The target is the bacterial phenylpyruvate tautomerase PptA, of the 4-oxalocrotonate tautomerase family.

Target sequence: MPLARIETRRVWAPEQVQAIIEAIYQAQREALKVPEDDRQIRFYSLPPEHFHVPPGKSENYTLVEITLFAGRSVDAKRALYSAIVRNLGALGIAANDVLVVVHEAPLENWGIRGGQAACDVELGFRLDV

Starting minibinder sequence: SEHTEFIKKLQRGDKEIKAFYDKQYDRYFLLLYDENGRVGAAGSVDAKGKSDEEVIKLQEKVADQVYEYYLELNQ

All structures and outcomes here are predictions from a structural model, plausible but never checked by measurement.

The first step is S44A, made in the starting design, which serves as the reference. Binder S44, on strand 4, hydrogen-bonds to the backbone of target A90 through both its own backbone and its side chain, and rests against target L91. The substitution is predicted to be severely damaging, and the model finds no reliable placement for the binder. Alanine keeps the backbone groups but lacks the hydroxyl, so the side-chain hydrogen bond probably matters.

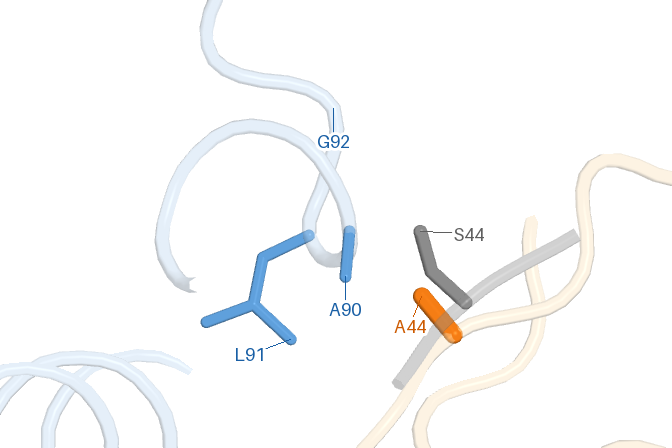
S44A near target A90, L91 and G92, with the old side chain in gray, the new one in orange and target residues in blue. In every panel, a dashed line is a polar contact in that particular model; some don't hold up in repeat predictions, and the text doesn't count them.

Next comes F20Q, on strand 2, where the binder's phenylalanine lies against target E15. By the model, this variant is far less likely to bind, and its position on the target becomes uncertain. Although glutamate ends in a charge, its stem offers nonpolar surface, which a flat ring may cover better than a flexible amide does.

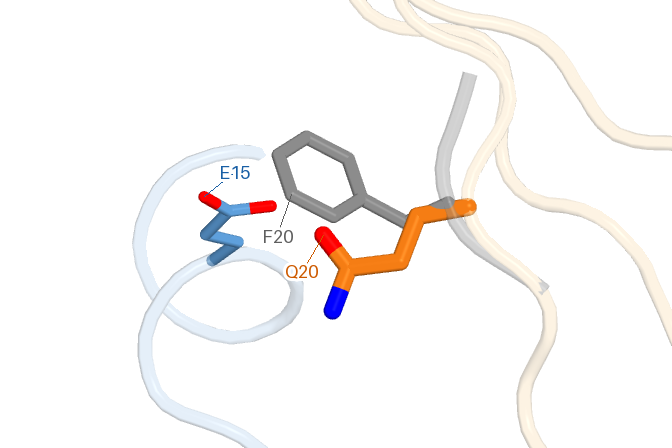
F20Q beside target E15.

The following step combines F20Y with L73F. Binder F20 touches target E15, while L73, on the binder's helix, lies against target Q26 and E30 and hydrogen-bonds to R29 through its backbone. The pair is predicted to destabilize the complex greatly, leaving no trustworthy arrangement to inspect. Either the added hydroxyl or the bulkier ring could be responsible.

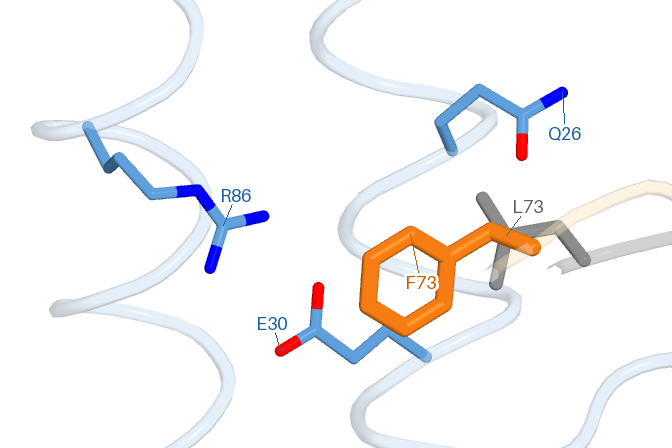
L73F with target Q26, E30 and R86.

D22S changes a strand 2 residue that forms a salt bridge with target R10 and a hydrogen bond with target Q16. A large drop in the likelihood of binding is predicted, and the binder has no well-defined position. Serine can hydrogen-bond, but it is shorter and uncharged, so it presumably cannot replace a carboxylate next to arginine.

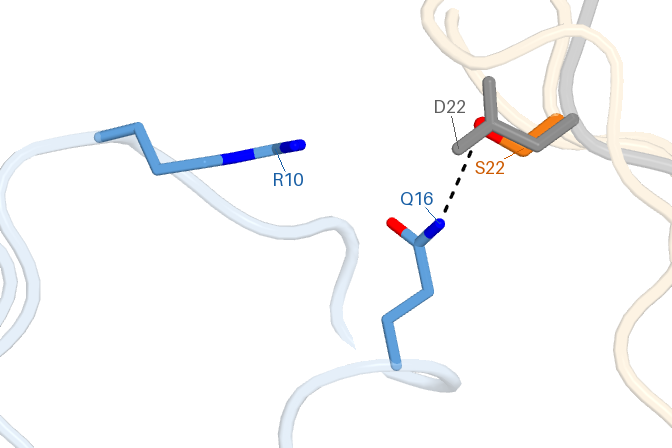
D22S with target R10 and Q16.

On strand 3, F29V replaces a binder ring that sits against target Q16 and L91. The model predicts this to be highly damaging and cannot dock the variant with confidence. Valine is also hydrophobic, but it is probably too short to span the two target side chains.

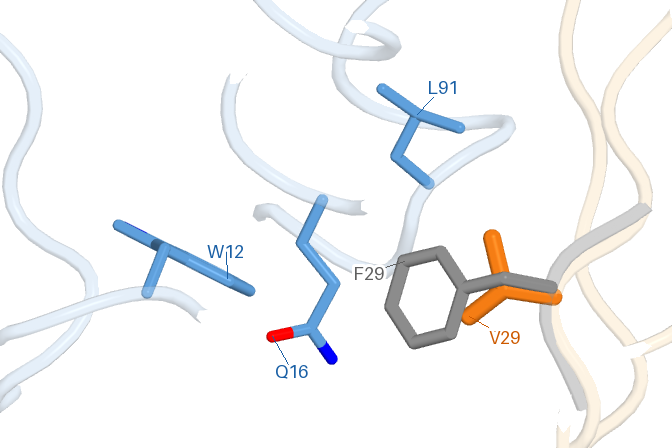
F29V laid onto the reference pose, with target W12, Q16 and L91.

T4Y and L31H enter together. Binder T4, in the loop near the N-terminus, touches target A13, and L31, on strand 3, touches target E15 and A19. The variant is much less likely to bind, by the model, and no dependable complex emerges. Tyrosine may crowd the loop, or histidine may be too polar for the surface around A19; this step cannot separate the two.

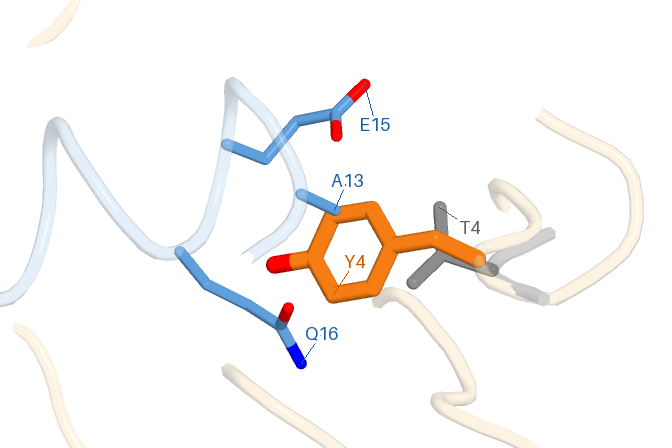
T4Y laid onto the reference pose, with target A13, E15 and Q16.

D22L returns to the binder aspartate that pairs with target R10 and Q16. It is predicted to destabilize the complex, though less severely than D22S. Leucine leans on Q16 but makes neither the salt bridge nor the hydrogen bond, and binder T4 loses touch with target A13. Nonpolar contact may offer partial compensation, but both replacements suggest that this position needs its negative charge.

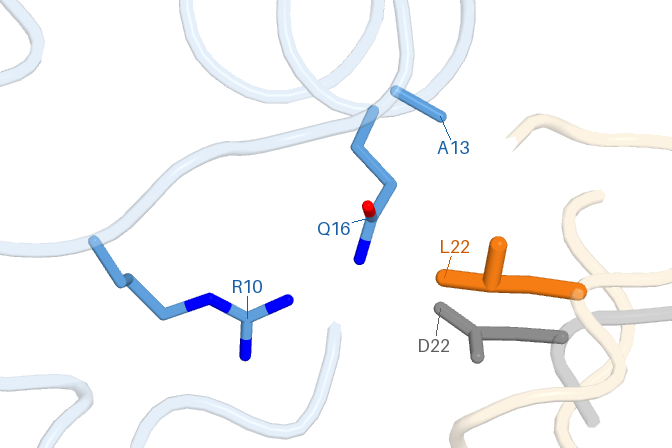
D22L with target R10, A13 and Q16.

T4V, made alone, alters the binder threonine that touches target A13. This substitution is predicted to be advantageous, and the variant becomes the reference. Valine keeps the same contact. It has nearly the shape of threonine, with a methyl in place of the hydroxyl, so the likely benefit is a better nonpolar match to alanine without extra bulk.

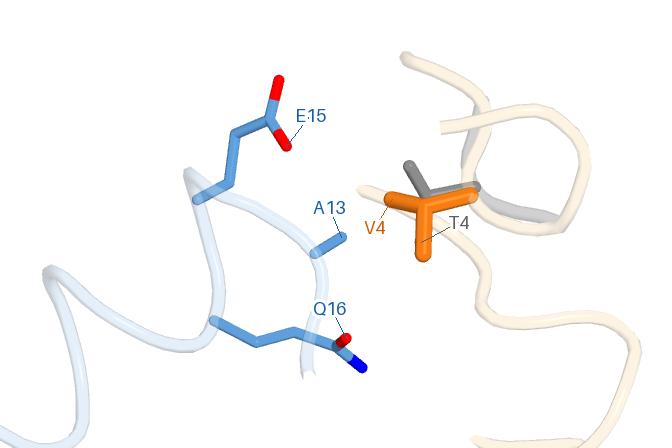
T4V with target A13, E15 and Q16.

The next step pairs Y25K with A42F. In the new reference, the binder's loop residue Y25 lies against target W12, N60 and G92, hydrogen-bonding to N60 and the backbone of G92. Binder A42, on strand 4, touches target A19. Together the substitutions are predicted to be very damaging.

K25 gives up the tyrosine's contacts and brings a positive charge near target R10, while F42 meets target E22, A23, N87 and L91. Elsewhere, binder D22 loses its salt bridge to R10, S44 its contact with L91, and Y69 its hydrogen bond to N87. Repulsion, displacement by the large ring, or both may be at work. A residue can gain neighbors while the interface as a whole suffers.

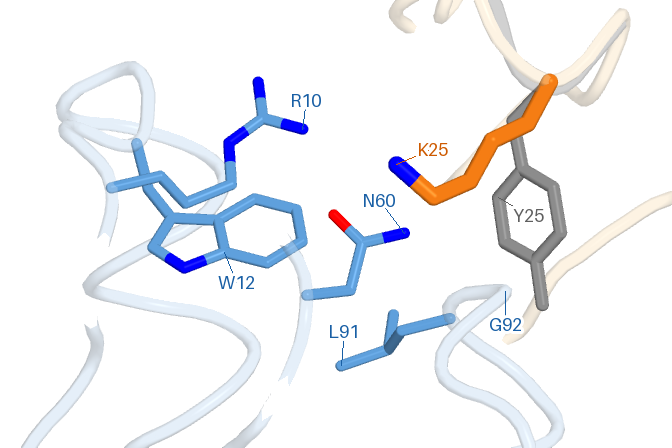
Y25K with target R10, W12, N60, L91 and G92, with the old binder laid onto the new pose.

F29W puts a larger ring at the binder position that contacts target Q16 and L91. The model predicts strong destabilization and gives no credible binding arrangement. Since valine also fares badly here, the site seems to select for size and shape, with phenylalanine fitting where a smaller or larger hydrophobic group does not.

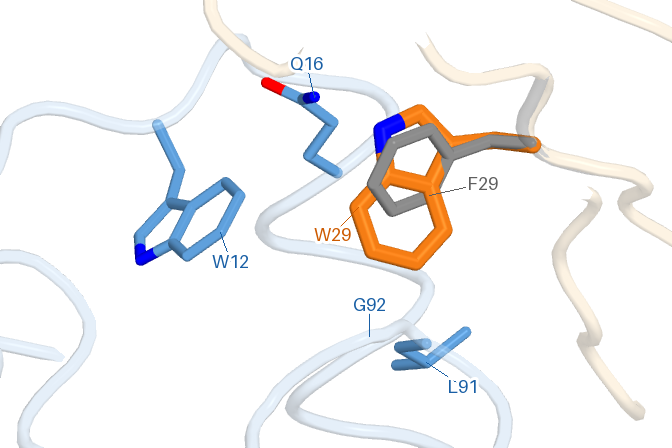
F29W laid onto the reference pose, with target W12, Q16, L91 and G92.

G40S and S44F both change strand 4 of the binder. The backbone of G40 hydrogen-bonds to target Q26, and S44 bonds to target A90 and touches L91. Binding becomes far less likely, by the model, and the binder cannot be placed reliably. Losing the hydroxyl at position 44 would fit the result for S44A, although the bulk of phenylalanine or the change at position 40 may contribute.

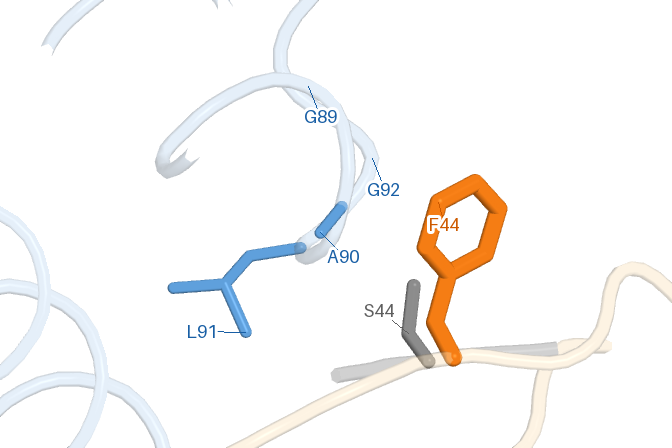
S44F with target G89, A90, L91 and G92.

K9T alters a residue on the binder's strand 1 that has no consistent contact with the target. It is predicted to be tolerated, with essentially no change, and the reference keeps K9. Threonine also makes no lasting contact, which probably explains the indifference.

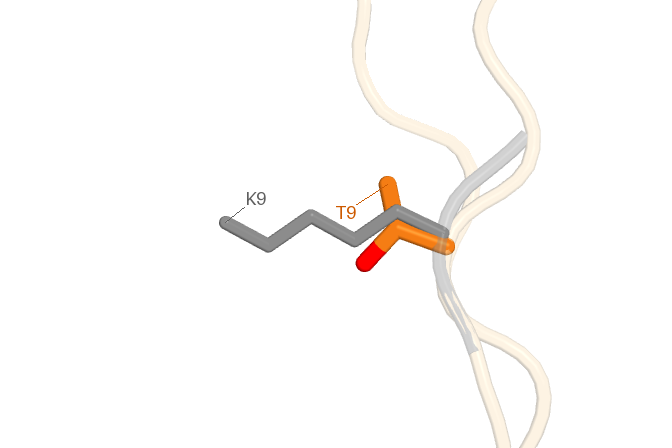
K9T, with no target residue close enough to be drawn.

H3L changes another binder residue without a persistent target contact, this time beside V4. The substitution is predicted to stabilize the complex and joins T4V in the reference. L3 now rests on target A13. Binder S1 trades its contact with A13 for one with target P14 and a backbone hydrogen bond to E15, and V4 also reaches E15. A hydrophobic side chain seems to help this end of the binder settle against the target loop.

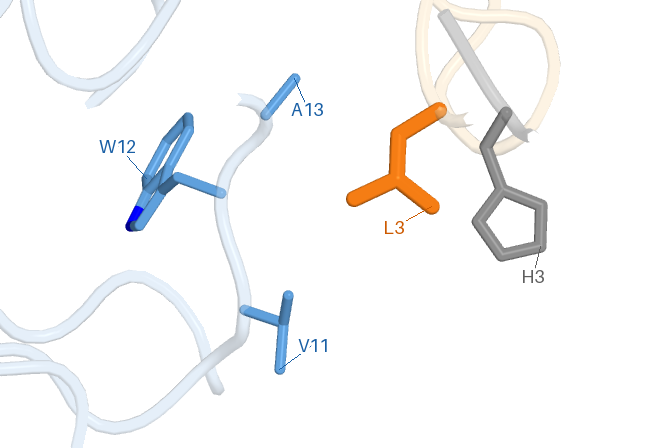
H3L with target V11, W12 and A13.

L73R replaces the binder leucine that lies on target Q26 and E30 and bonds to R29 through its backbone. The resulting design is less likely to bind, by the model. Arginine still touches Q26 and hydrogen-bonds to its backbone, but it sits close to the like charge of R29. Binder Y69 loses its hydrogen bonds to target E30 and R86, and V4 loses contact with E15. Repulsion and disturbance of Y69 plausibly outweigh the new bond.

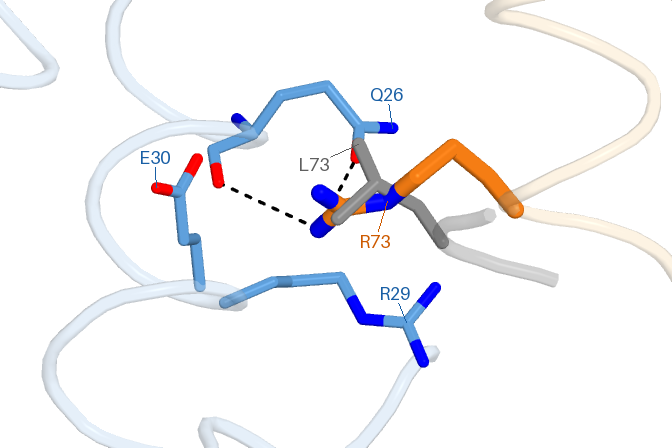
L73R with target Q26, R29 and E30.

A41R is then combined with N74Y. Binder A41, on strand 4, only grazes target E22, and N74, on the helix, hydrogen-bonds to target R29. The combination is predicted to be damaging.

R41 lies against target Q26 and hydrogen-bonds to it and to N87, but approaches the positive R86. Y74 bonds to target E22 instead of R29. Meanwhile, binder V4, V39 and Y69 lose their packing against E15, E22 and Q26, respectively. The larger side chains may gain their bonds at the expense of the existing fit, though neither can be blamed alone.

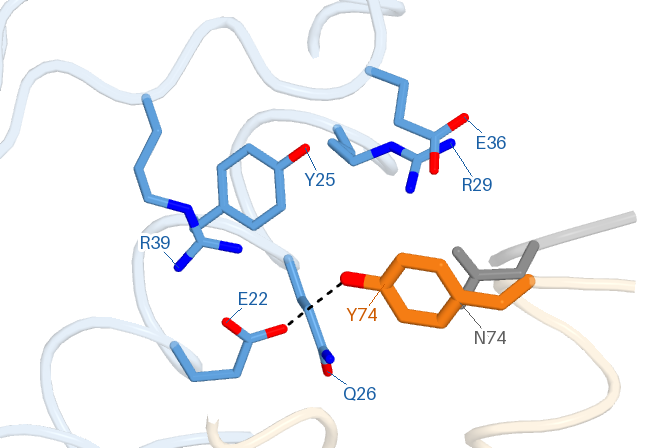
N74Y with target E22, Y25, Q26, R29, E36 and R39.

G40I and A41S change neighboring binder residues. G40 makes a backbone hydrogen bond to target Q26, and A41 has only marginal contact with target E22. The model predicts the pair to be advantageous, and both are carried into the reference.

I40 preserves the backbone bond, and S41 adds a hydrogen bond to Q26. Binder L73 gains packing against target R29, while S1 loses its bond to E15. Serine may supply a polar partner without the bulk or charge of arginine, and isoleucine may steady the strand, since β-branched residues favor extended backbones. Their separate contributions are unknown.

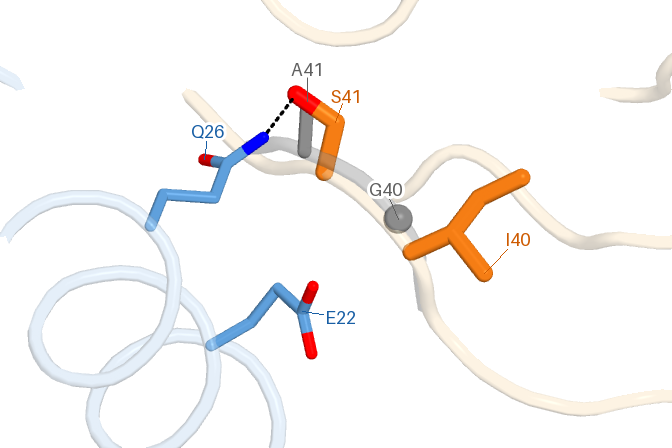
G40I and A41S with target E22 and Q26.

Y25Q replaces the binder tyrosine, which in the current reference lies against target R10 and E59 and hydrogen-bonds to both. The change is predicted to be tolerated but brings no clear gain, so Y25 stays. Glutamine rests on target W12 instead. The contacts alone do not explain why the exchange costs so little, but the tyrosine's partners vary between designs, suggesting an adaptable loop.

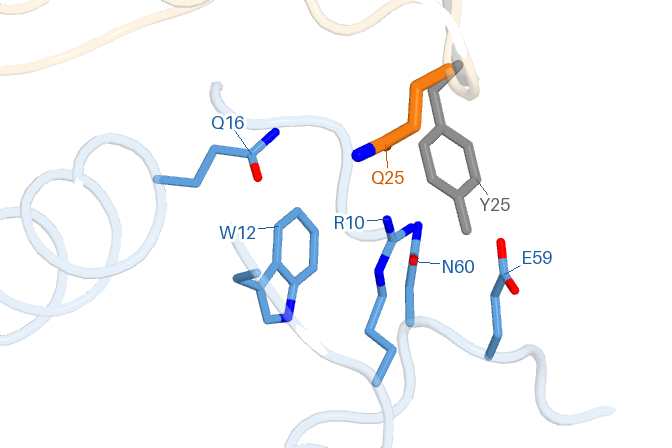
Y25Q with target R10, W12, Q16, E59 and N60.

The best design overall carries H3L, T4V, G40I and A41S. By the model, it is far more likely to bind than the starting design, and its interface is predicted with confidence.

Final sequence: SELVEFIKKLQRGDKEIKAFYDKQYDRYFLLLYDENGRVISAGSVDAKGKSDEEVIKLQEKVADQVYEYYLELNQ

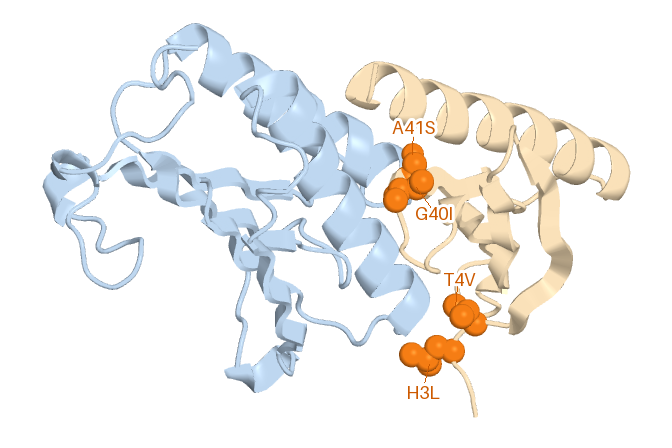
The whole final complex, with the target in pale blue, the binder in pale orange and the side chains that differ from the start as orange spheres.

For this target, the predictions favor a closely fitted nonpolar surface with a few well-placed polar groups. Aliphatic side chains at binder positions 3 and 4 cover target V11, A13, E15 and Q16. Phenylalanine suits position 20, against E15, and position 29, against Q16 and L91. Binder L31 and A42 cover target A19, although each was changed only as part of a pair.

The favored polar anchors are aspartate at binder position 22, for target R10 and Q16, and serine at 44, for the backbone of A90. Isoleucine at 40 and serine at 41 are favored together, with both hydrogen-bonding to target Q26. On the binder's helix, leucine suits position 73, against target Q26, R29 and E30. Nearby Y69 bonds to target E30, R86 and N87, though it was never substituted. Binder positions 9 and 25 allow some variation.

The predictions argue against removing the charge at binder position 22 or the hydroxyl at 44, replacing the ring at 20 with an amide, and shrinking or enlarging the ring at 29. They also counsel caution with positive charges near target R10, R29 and R86, and with bulky side chains whose new contacts come at the cost of established ones.